# Nanobody replacements against an Actinomycetes DUF3168 domain-containing protein

Target, the DUF3168 domain-containing protein: MKSPDVKAVVMAALRALDVRVVSSRPDDGTKRFVRVVGTGGPGRRERIMQVVQLTISAYDTSTGRAASLAADVDALIRKLPSDQASPVSSIVWATTPQELPDPDTGSPRSVATYQLTATCR

Starting nanobody, numbered sequentially: ELQLVESGGGLVQAGGSLTVSCAASGFTLSDYLTGWSRQAPGKERELVAYIIFSTITKYEDTVKGRFTISRDNAKNTLYLQMNSLKPEDTAMYYCARDKNLDTNTWYWGQGTQVTVSG

Predicted complex (target, then binder):
């Protein structure tokens, strides 16, 4: 029985949006991407269940485009619990995506945080 | 060891249908983002379709409504059903599995040739 790497699974799912999905901001000039960061959570309670908190940042060339990408991310995340093959079983809570330009670079960015439960198969 | 083996390619008349298959070994298909890309001579490789889990799919715009990606978990096999084929669909079709999301790298199979005439 395999424990899912929930961050990796979510990152893989988000590639369906035809966007670069990363753990760290690119330093190669890429402007449009989604960044996924693990931000805590109580961790695995059992071999078959875990709770994970992910902060997901959508970047694009303008605030409107970043917000649109964040909305696409949000819609996809909300599909995961209803997909019978998905290891994500629920969204415990989530923030609404919020416009928050990157404080270091000024890049347009929209950010949301999700607390998810996942089971292994 | 990871292997992706495509099959089912061939020659087909425009307007026809064809299904290509990818037998996977060394990993479980349903645990990964998997899909199909294609490359026509002199062109860059392009996305055709991807699937993760049971309902999360993505199709390239020019194949939407004509192509369907699917998976048989018992056989660990990925499929691409291609309907209403056009000459511009002629290409080498490659099965893909994600390798490293941060570098946008993939494992690829050897490919199977699809040629659409007429």
């Amino acid at each position: 029985m395999k424990s899912p790497d929930v961050k990796a699974v979510v990152m893989a799912a988000l590639r369906a949006l035809d966007v670069r999905v990363v753990s760290s901001r690119p330093d190669d000039g890429t402007k449009r991407f989604v960044r996924v960061v693990g931000t805590g959570g109580p961790g695995r309670r059992e071999r078959i269940m875990q709770v994970v908190q992910l902060t997901i940042s959508a970047y694009d060339t303008s605030t409107g485009r970043a917000a649109s990408l964040a909305a696409d991310v949000d819609a996809l995340i909300r599909k995961l619990p209803s997909d019978q093959a998905s290891p994500v079983s629920s969204i415990v809570w989530a923030t609404t995506p919020q416009e928050l330009p990157d404080p270091d670079t000024g890049s347009p960015r929209s950010v949301a945080t999700y607390q998810l439960t996942a089971t292994c198969r | 060891e990871l292997q992706l083996v495509e099959s089912g390619g061939g020659l087909v008349q425009a307007g026809g249908s064809l299904t290509v298959s990818c037998a996977a070994s060394g990993f479980t298909l349903s645990d990964y983002l998997t899909g199909w890309s294609r490359q026509a001579p002199g062109k860059e490789r392009e996305l055709v379709a991807y699937i993760i889990f049971s309902t999360i799919t993505k199709y390239e715009d020019t194949v939407k409504g004509r192509f369907t990606i699917s998976r048989d978990n018992a056989k660990n096999t990925l499929y691409l059903q291609m309907n209403s084929l056009k000459p511009e669909d002629t290409a080498m079709y490659y099965c893909a599995r994600d390798k490293n999301l941060d570098t946008n790298t993939w494992y690829w199979g050897q490919g199977t040739q699809v040629t659409v005439s007429g």

All structures and binding changes were computed predictions rather than measurements.

## 1. D31L + N100D + N104D + W106R

In the binder's CDR3, Asn104 hydrogen-bonded to target Arg15, Trp106 lay against it and Asn100 grazed it; Asp31 in CDR1 had no stable partner. The replacements were predicted to be damaging, and no reliable pose emerged. Disturbing the side chains around target Arg15 may have been responsible.

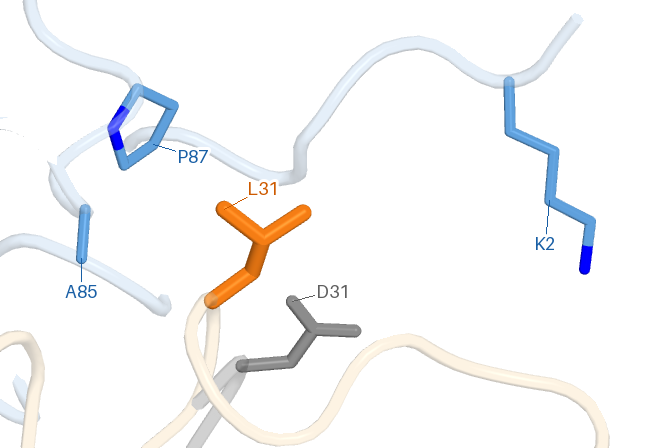
D31L near target Lys2, Ala85 and Pro87, with the old side chain gray, the new one orange and target residues blue. Each close-up shows one of several predicted models, with close polar atoms joined by dashes; the description keeps to bonds found in a majority of the models.

## 2. I52L + F53V

In CDR2, Ile52 rested on helical target residues Ala12 and Ala13, while Phe53 sat among target Val9, Leu80, Asp83, Ala85, Ser86 and Pro87. A damaging effect was predicted, with the binder's placement uncertain. Valine was possibly too short to fill this largely nonpolar pocket.

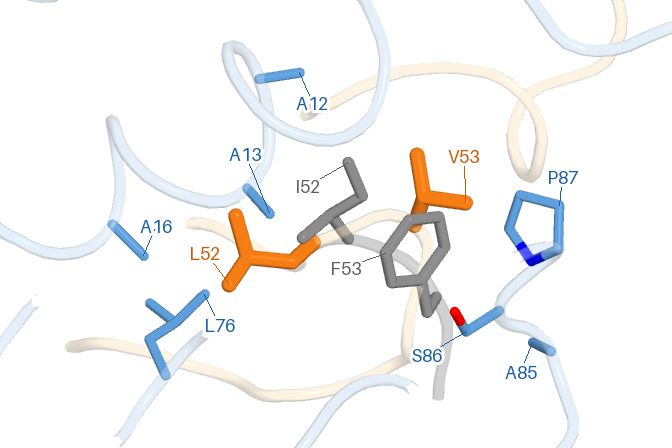
F53V and I52L, overlaid on the earlier pose, near target Ala12, Ala13 and Pro87.

## 3. L33Y + I52W

Leu33 in CDR1 touched target Ala12 and Arg15, and Ile52 touched target Ala12 and Ala13. Making both aromatic was predicted to be damaging. The new contacts were unresolved, but the rings may have crowded the target helix.

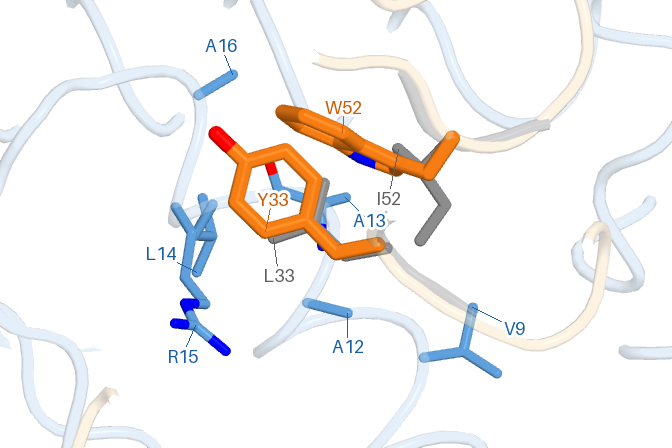
I52W and L33Y beside target Ala12, Ala13, Arg15 and Ala16.

## 4. S30G + D31N + S54P + D102Q

Ser54 hydrogen-bonded to target Asp83 through both backbone and side chain, and Asp102 bonded to the backbone of target Ser23. Ser30 and Asp31 made no lasting contact. This set was predicted to be damaging and gave no dependable pose. Proline, which cannot donate a backbone hydrogen bond, may have contributed.

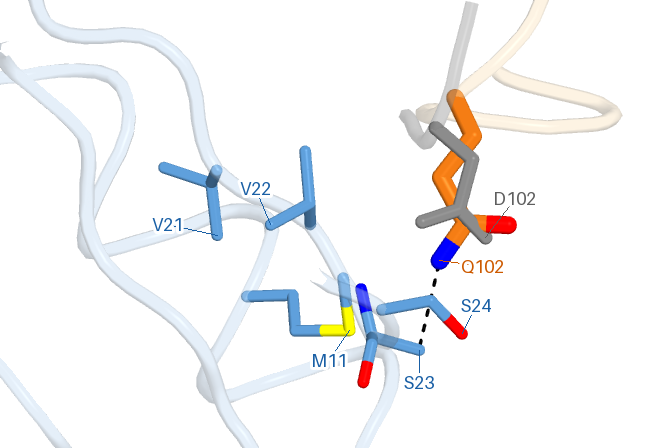
D102Q near target Val21, Val22 and Ser23.

## 5. F53S + I56E + L101F + N104Y

Phe53 occupied its pocket, and Ile56 brushed a target patch including Leu76 and Leu80. Leu101 met target Met11, Ala12 and Arg15, the last also bonded by Asn104. The combination was predicted to be damaging. Its geometry was uncertain, although serine and glutamate would plausibly suit these nonpolar surfaces poorly.

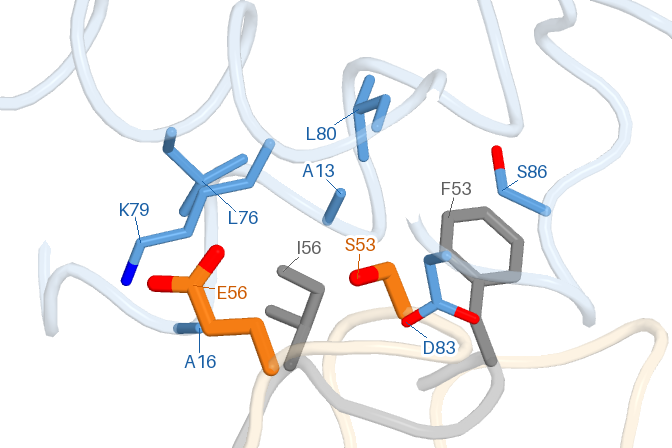
F53S and I56E, overlaid on the earlier pose, near target Leu76, Lys79 and Leu80.

## 6. L33F + F53R

Leu33 contacted target Ala12 and Arg15, and Phe53 bridged target Val9, Leu80 and Pro87. These replacements were predicted to be damaging, so the starting nanobody remained the working design. The variant could not be placed reliably; burying arginine's charge was a possible cost.

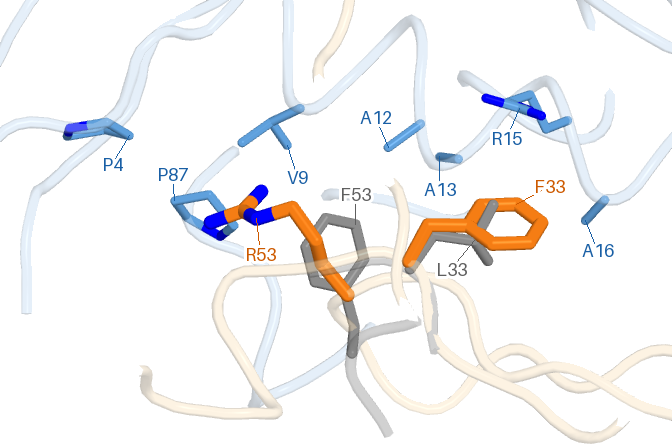
F53R and L33F, overlaid on the earlier pose, near target Val9, Arg15 and Pro87.

## 7. S54R + K58N

Ser54 hydrogen-bonded to target Asp83, and Lys58, also in CDR2, leaned on target Ala16. Predicted to be advantageous, this pair entered the working design.

Arg54 kept the backbone bond to target Asp83 and reached target Gln84 and Ala85. Asn58 bonded to the backbone of target Ala16 while contacting that residue and target Leu17. Binder Leu33 and Leu47 also gained contacts with target Ala16 and Asp18, respectively. The short amide may have suited the end of the target helix, although neither replacement was tested alone.

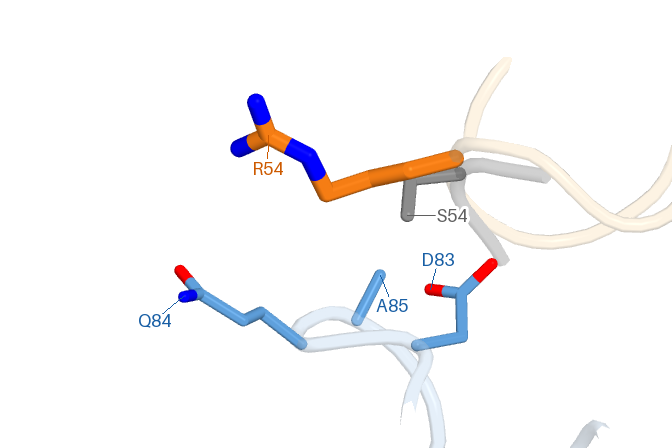
S54R beside target Asp83, Gln84 and Ala85.

## 8. F53D + N100D

Phe53 still filled the pocket beside target Leu80, while Asn100 skimmed target Arg15. The two aspartates were predicted to be strongly damaging, leaving no credible pose. Exchanging a ring for a carboxylate probably sacrificed packing and put a charge in nonpolar surroundings.

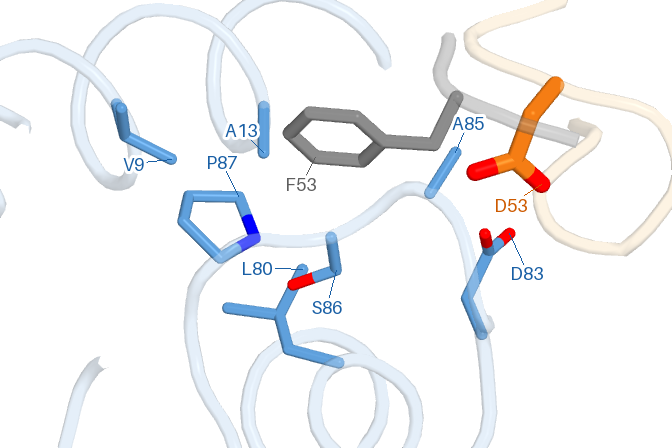
F53D, overlaid on the earlier pose, among target Val9, Leu80, Asp83 and Pro87.

## 9. L33I + I52M + R54Y + L101W

Leu33 touched target Arg15 and Ala16, Ile52 target Ala12 and Ala13, and Leu101 target Ala8 and Ala12. Arg54 bonded to target Asp83 through its backbone. A severely damaging effect was predicted, with no trustworthy contacts. Reshaping three side chains may have spoiled the fit against this alanine-rich surface.

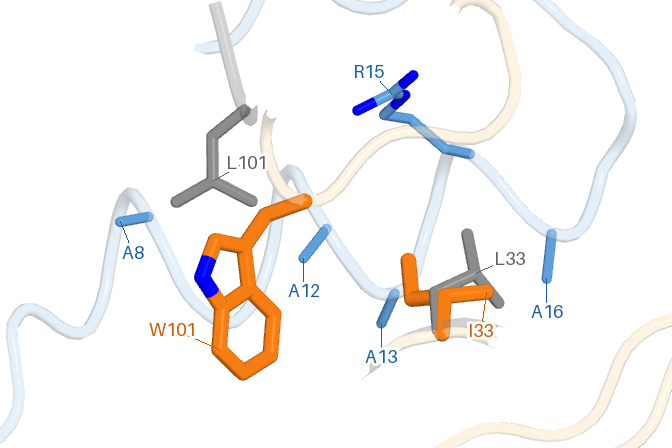
L101W and L33I, overlaid on the earlier pose, near target Ala8, Ala12 and Arg15.

## 10. I56E + N104Q

Ile56 now lay against target Leu76, Lys79, Leu80 and Asp83, and Asn104 bonded to target Arg15. The design was predicted to be damaging, and its pose was uncertain. Despite the nearby lysine, glutamate may have been a poor partner for the target's leucines and aspartate.

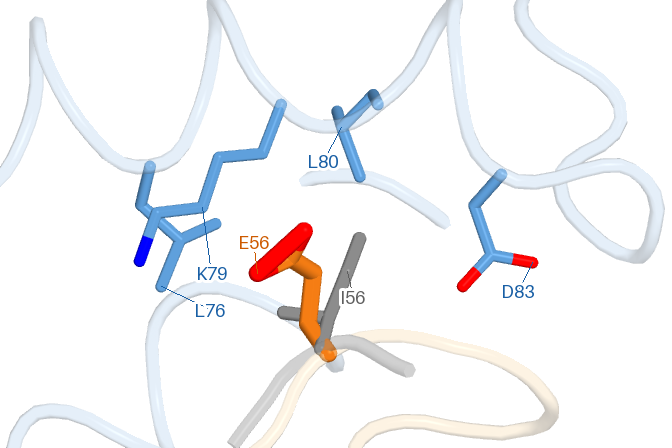
I56E, overlaid on the earlier pose, beside target Leu76, Lys79, Leu80 and Asp83.

## 11. L29F + D31N + R54S + D102E

Leu29, Asp31 and Asp102 had no stable partners in the working design, whereas Arg54 engaged target Asp83, Gln84 and Ala85. Together the replacements were predicted to be advantageous, and all were carried forward.

Asn31 reached target Val9, and the restored Ser54 regained its side-chain bond to target Asp83. Glu102 lightly touched the target loop from Arg20 to Ser23, while Phe29 made no consistent contact. Several modest gains may have added up.

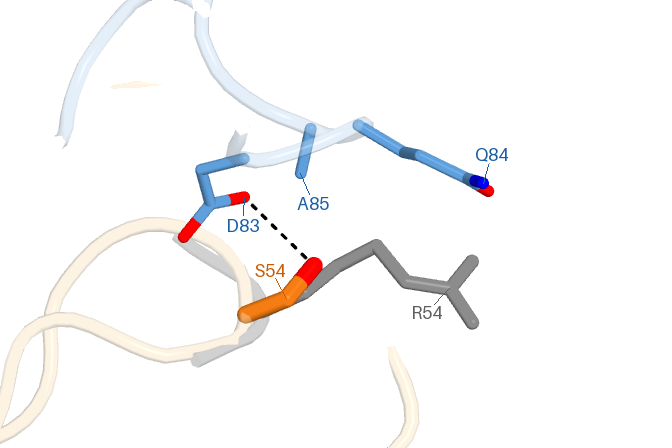
R54S beside target Asp83, Gln84 and Ala85.

## 12. F53P + N104S

Phe53 sat between target Val9, Leu80 and Pro87, while Asn104 now only grazed target Arg15. This pair was predicted to be highly damaging. No reliable complex resulted, but proline could have both vacated the pocket and distorted CDR2.

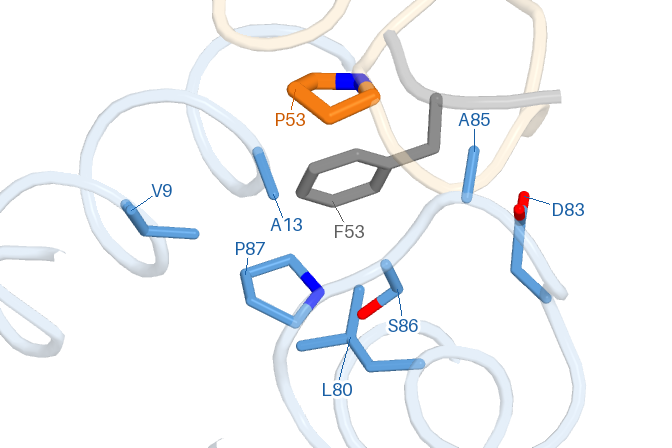
F53P, overlaid on the earlier pose, among target Val9, Leu80 and Pro87.

## 13. F53Y + E102R

Phe53 held its pocket, including target Val9 and Asp83, and Glu102 skirted target Arg20 to Ser23. The prediction was strongly damaging.

Tyr53 retained target Leu80, Ala85, Ser86 and Pro87 but lost Val9 and Asp83. Arg102 found no stable partner, and binder Asn100 lost a backbone bond to target Arg15. The hydroxyl may have fitted poorly, or the new positive charge may have been repelled by target Arg20.

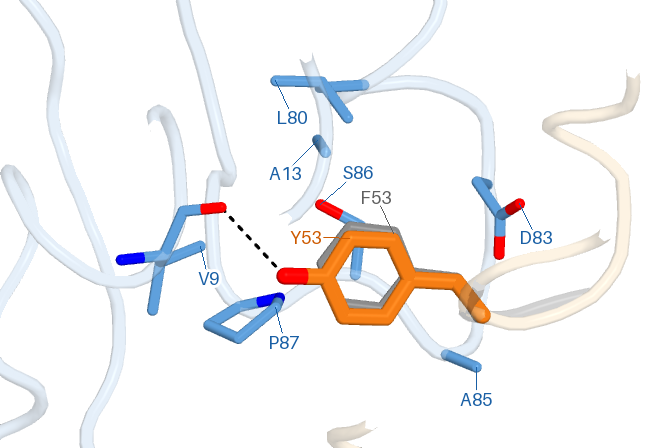
F53Y among target Val9, Leu80, Asp83 and Pro87.

## 14. L33M + I52R

Leu33 covered target Arg15 and Ala16, and Ile52 covered target Ala12 and Ala13. Replacing both was predicted to be severely damaging and left the pose unresolved. The target alanines probably offered arginine neither room nor a compensating charge.

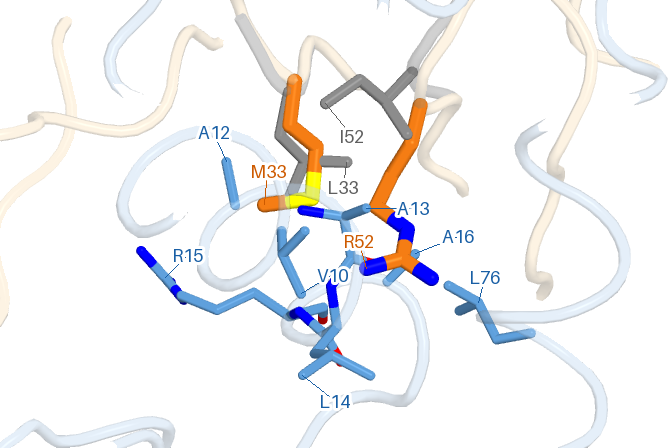
I52R and L33M, overlaid on the earlier pose, near target Ala12, Ala13 and Arg15.

## 15. L33Y + T55H + N58F + N104Q

Thr55 in CDR2 bonded to target Asp83 through backbone and side chain, and Asn58 to the backbone of target Ala16. Leu33 contacted target Arg15 and Ala16, and Asn104 brushed that arginine. A strongly damaging outcome was predicted, without a dependable pose. Bulky rings may have displaced short hydrogen-bonding contacts.

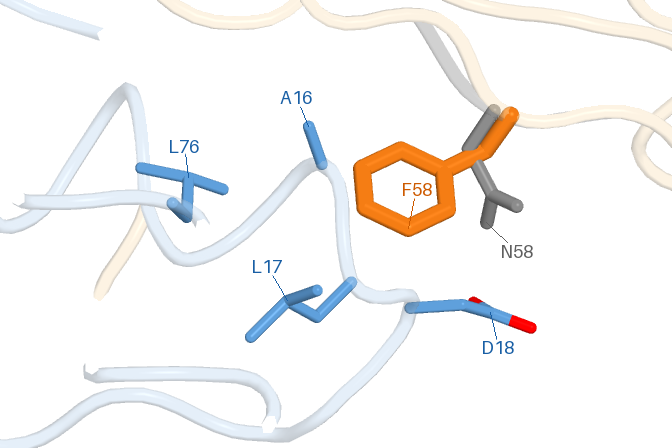
N58F, overlaid on the earlier pose, near target Ala16, Leu17 and Asp18.

## 16. I52L + N100Y

Ile52 rested on target Ala12 and Ala13, and Asn100 made a backbone bond to target Arg15. The replacements were predicted to be highly damaging, with uncertain contacts. Because design 2 also contained I52L, isoleucine's branching may have mattered, although the large tyrosine could equally have interfered.

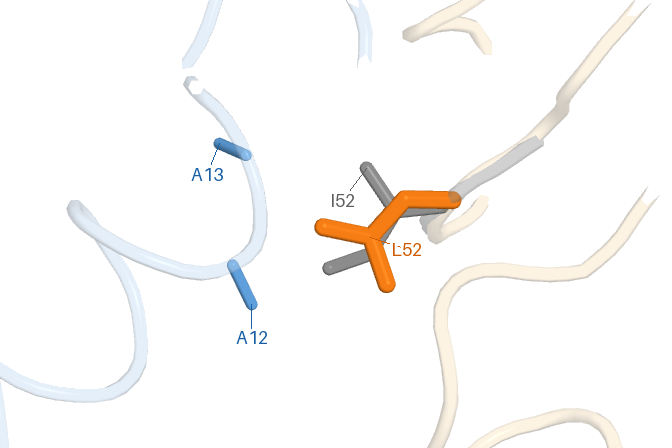
I52L beside target Ala12 and Ala13.

## 17. T55Y + W106Y

Thr55 was hydrogen-bonded and packed against target Asp83, whereas Trp106 had only marginal contact with target Arg15. Introducing the tyrosines was predicted to be severely damaging. The pose was unreliable, but tyrosine probably could not position its hydroxyl as threonine had.

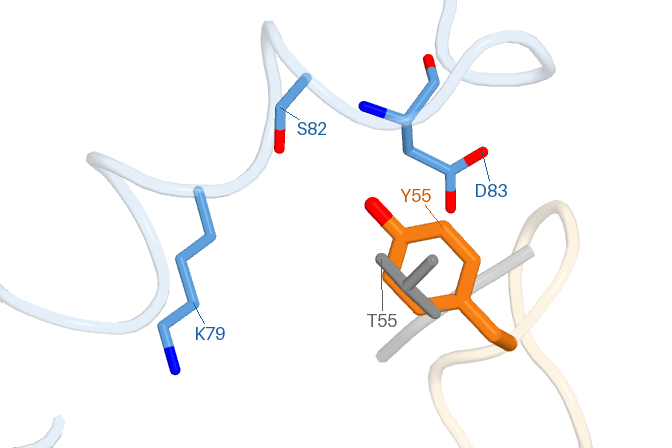
T55Y near target Lys79, Ser82 and Asp83.

## 18. I56W + L101Y

Ile56 lay on target Leu76, Lys79 and Leu80, and Leu101 on target Ala8 and Ala12. Enlarging both was predicted to be strongly damaging, and design 11 remained the working design. No clear placement emerged; the rings may have held the surfaces apart.

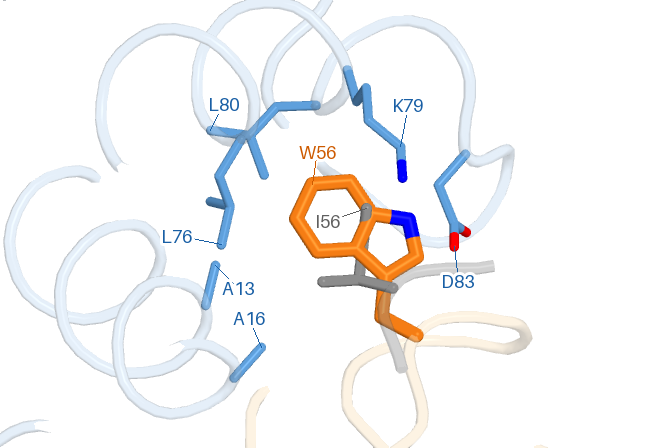
I56W near target Leu76, Lys79 and Leu80.

## 19. N31Y + N104I

Asn31 touched target Val9, and Asn104 made glancing contact with target Arg15. The pair was predicted to be strongly advantageous and was retained.

Tyr31 spread across target Pro4, Val9 and Pro87, and Ile104 packed against target Arg20. Binder Phe53 added target Ala13, Asn100 bonded to target Arg15 through its side chain instead of its backbone, and Ser54 lost its side-chain bond to target Asp83. Broader nonpolar packing probably outweighed that loss, though the two contributions were not separated.

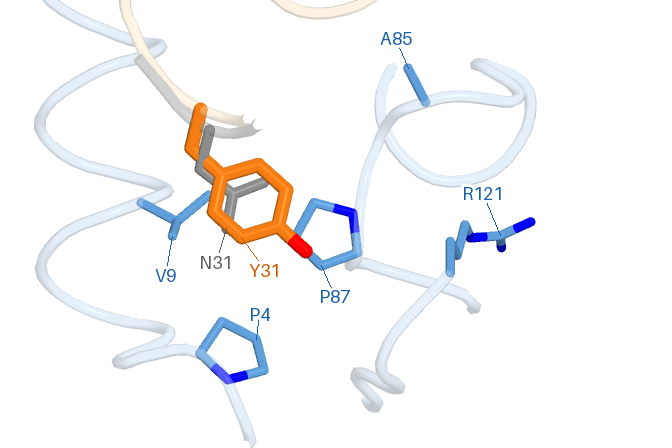
N31Y near target Pro4, Val9 and Pro87.

## Final design and target preferences

Design 19 was the best overall, with predicted binding far better than the start. It carried L29F + D31Y + K58N + D102E + N104I.

Final sequence: ELQLVESGGGLVQAGGSLTVSCAASGFTFSYYLTGWSRQAPGKERELVAYIIFSTITNYEDTVKGRFTISRDNAKNTLYLQMNSLKPEDTAMYYCARDKNLETITWYWGQGTQVTVSG

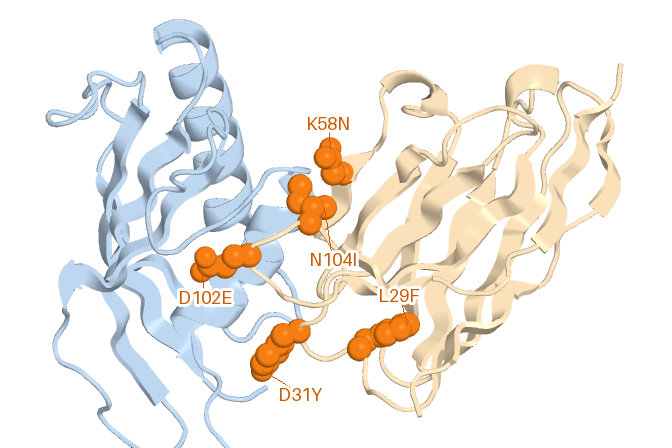
The final complex, with the target pale blue, the binder pale orange and side chains differing from the start as orange spheres.

The predictions favored a closely fitted hydrophobic core: binder Phe53 in the pocket of target Val9, Leu80 and Pro87, Leu33 and Ile52 along the alanine-rich helix, and Ile56 against target Leu76 and Leu80. Small polar side chains suited its borders, with Ser54 and Thr55 bonding to target Asp83 and Asn58 to target Ala16. In the final model, binder Tyr50 bonded to target Asp18, Asp98 formed a salt bridge with target Arg15 alongside Asn100, and Glu102 bonded to target Arg20 and Ser23.

Added packing was favored as an aromatic residue at binder position 31 paired with an aliphatic one at 104. Although replacements were always tested in combination, the predictions argued against exchanging Phe53 or Ile52 even conservatively, placing charge in the core, or introducing rings at positions 33, 55, 56, 58, 100 and 101.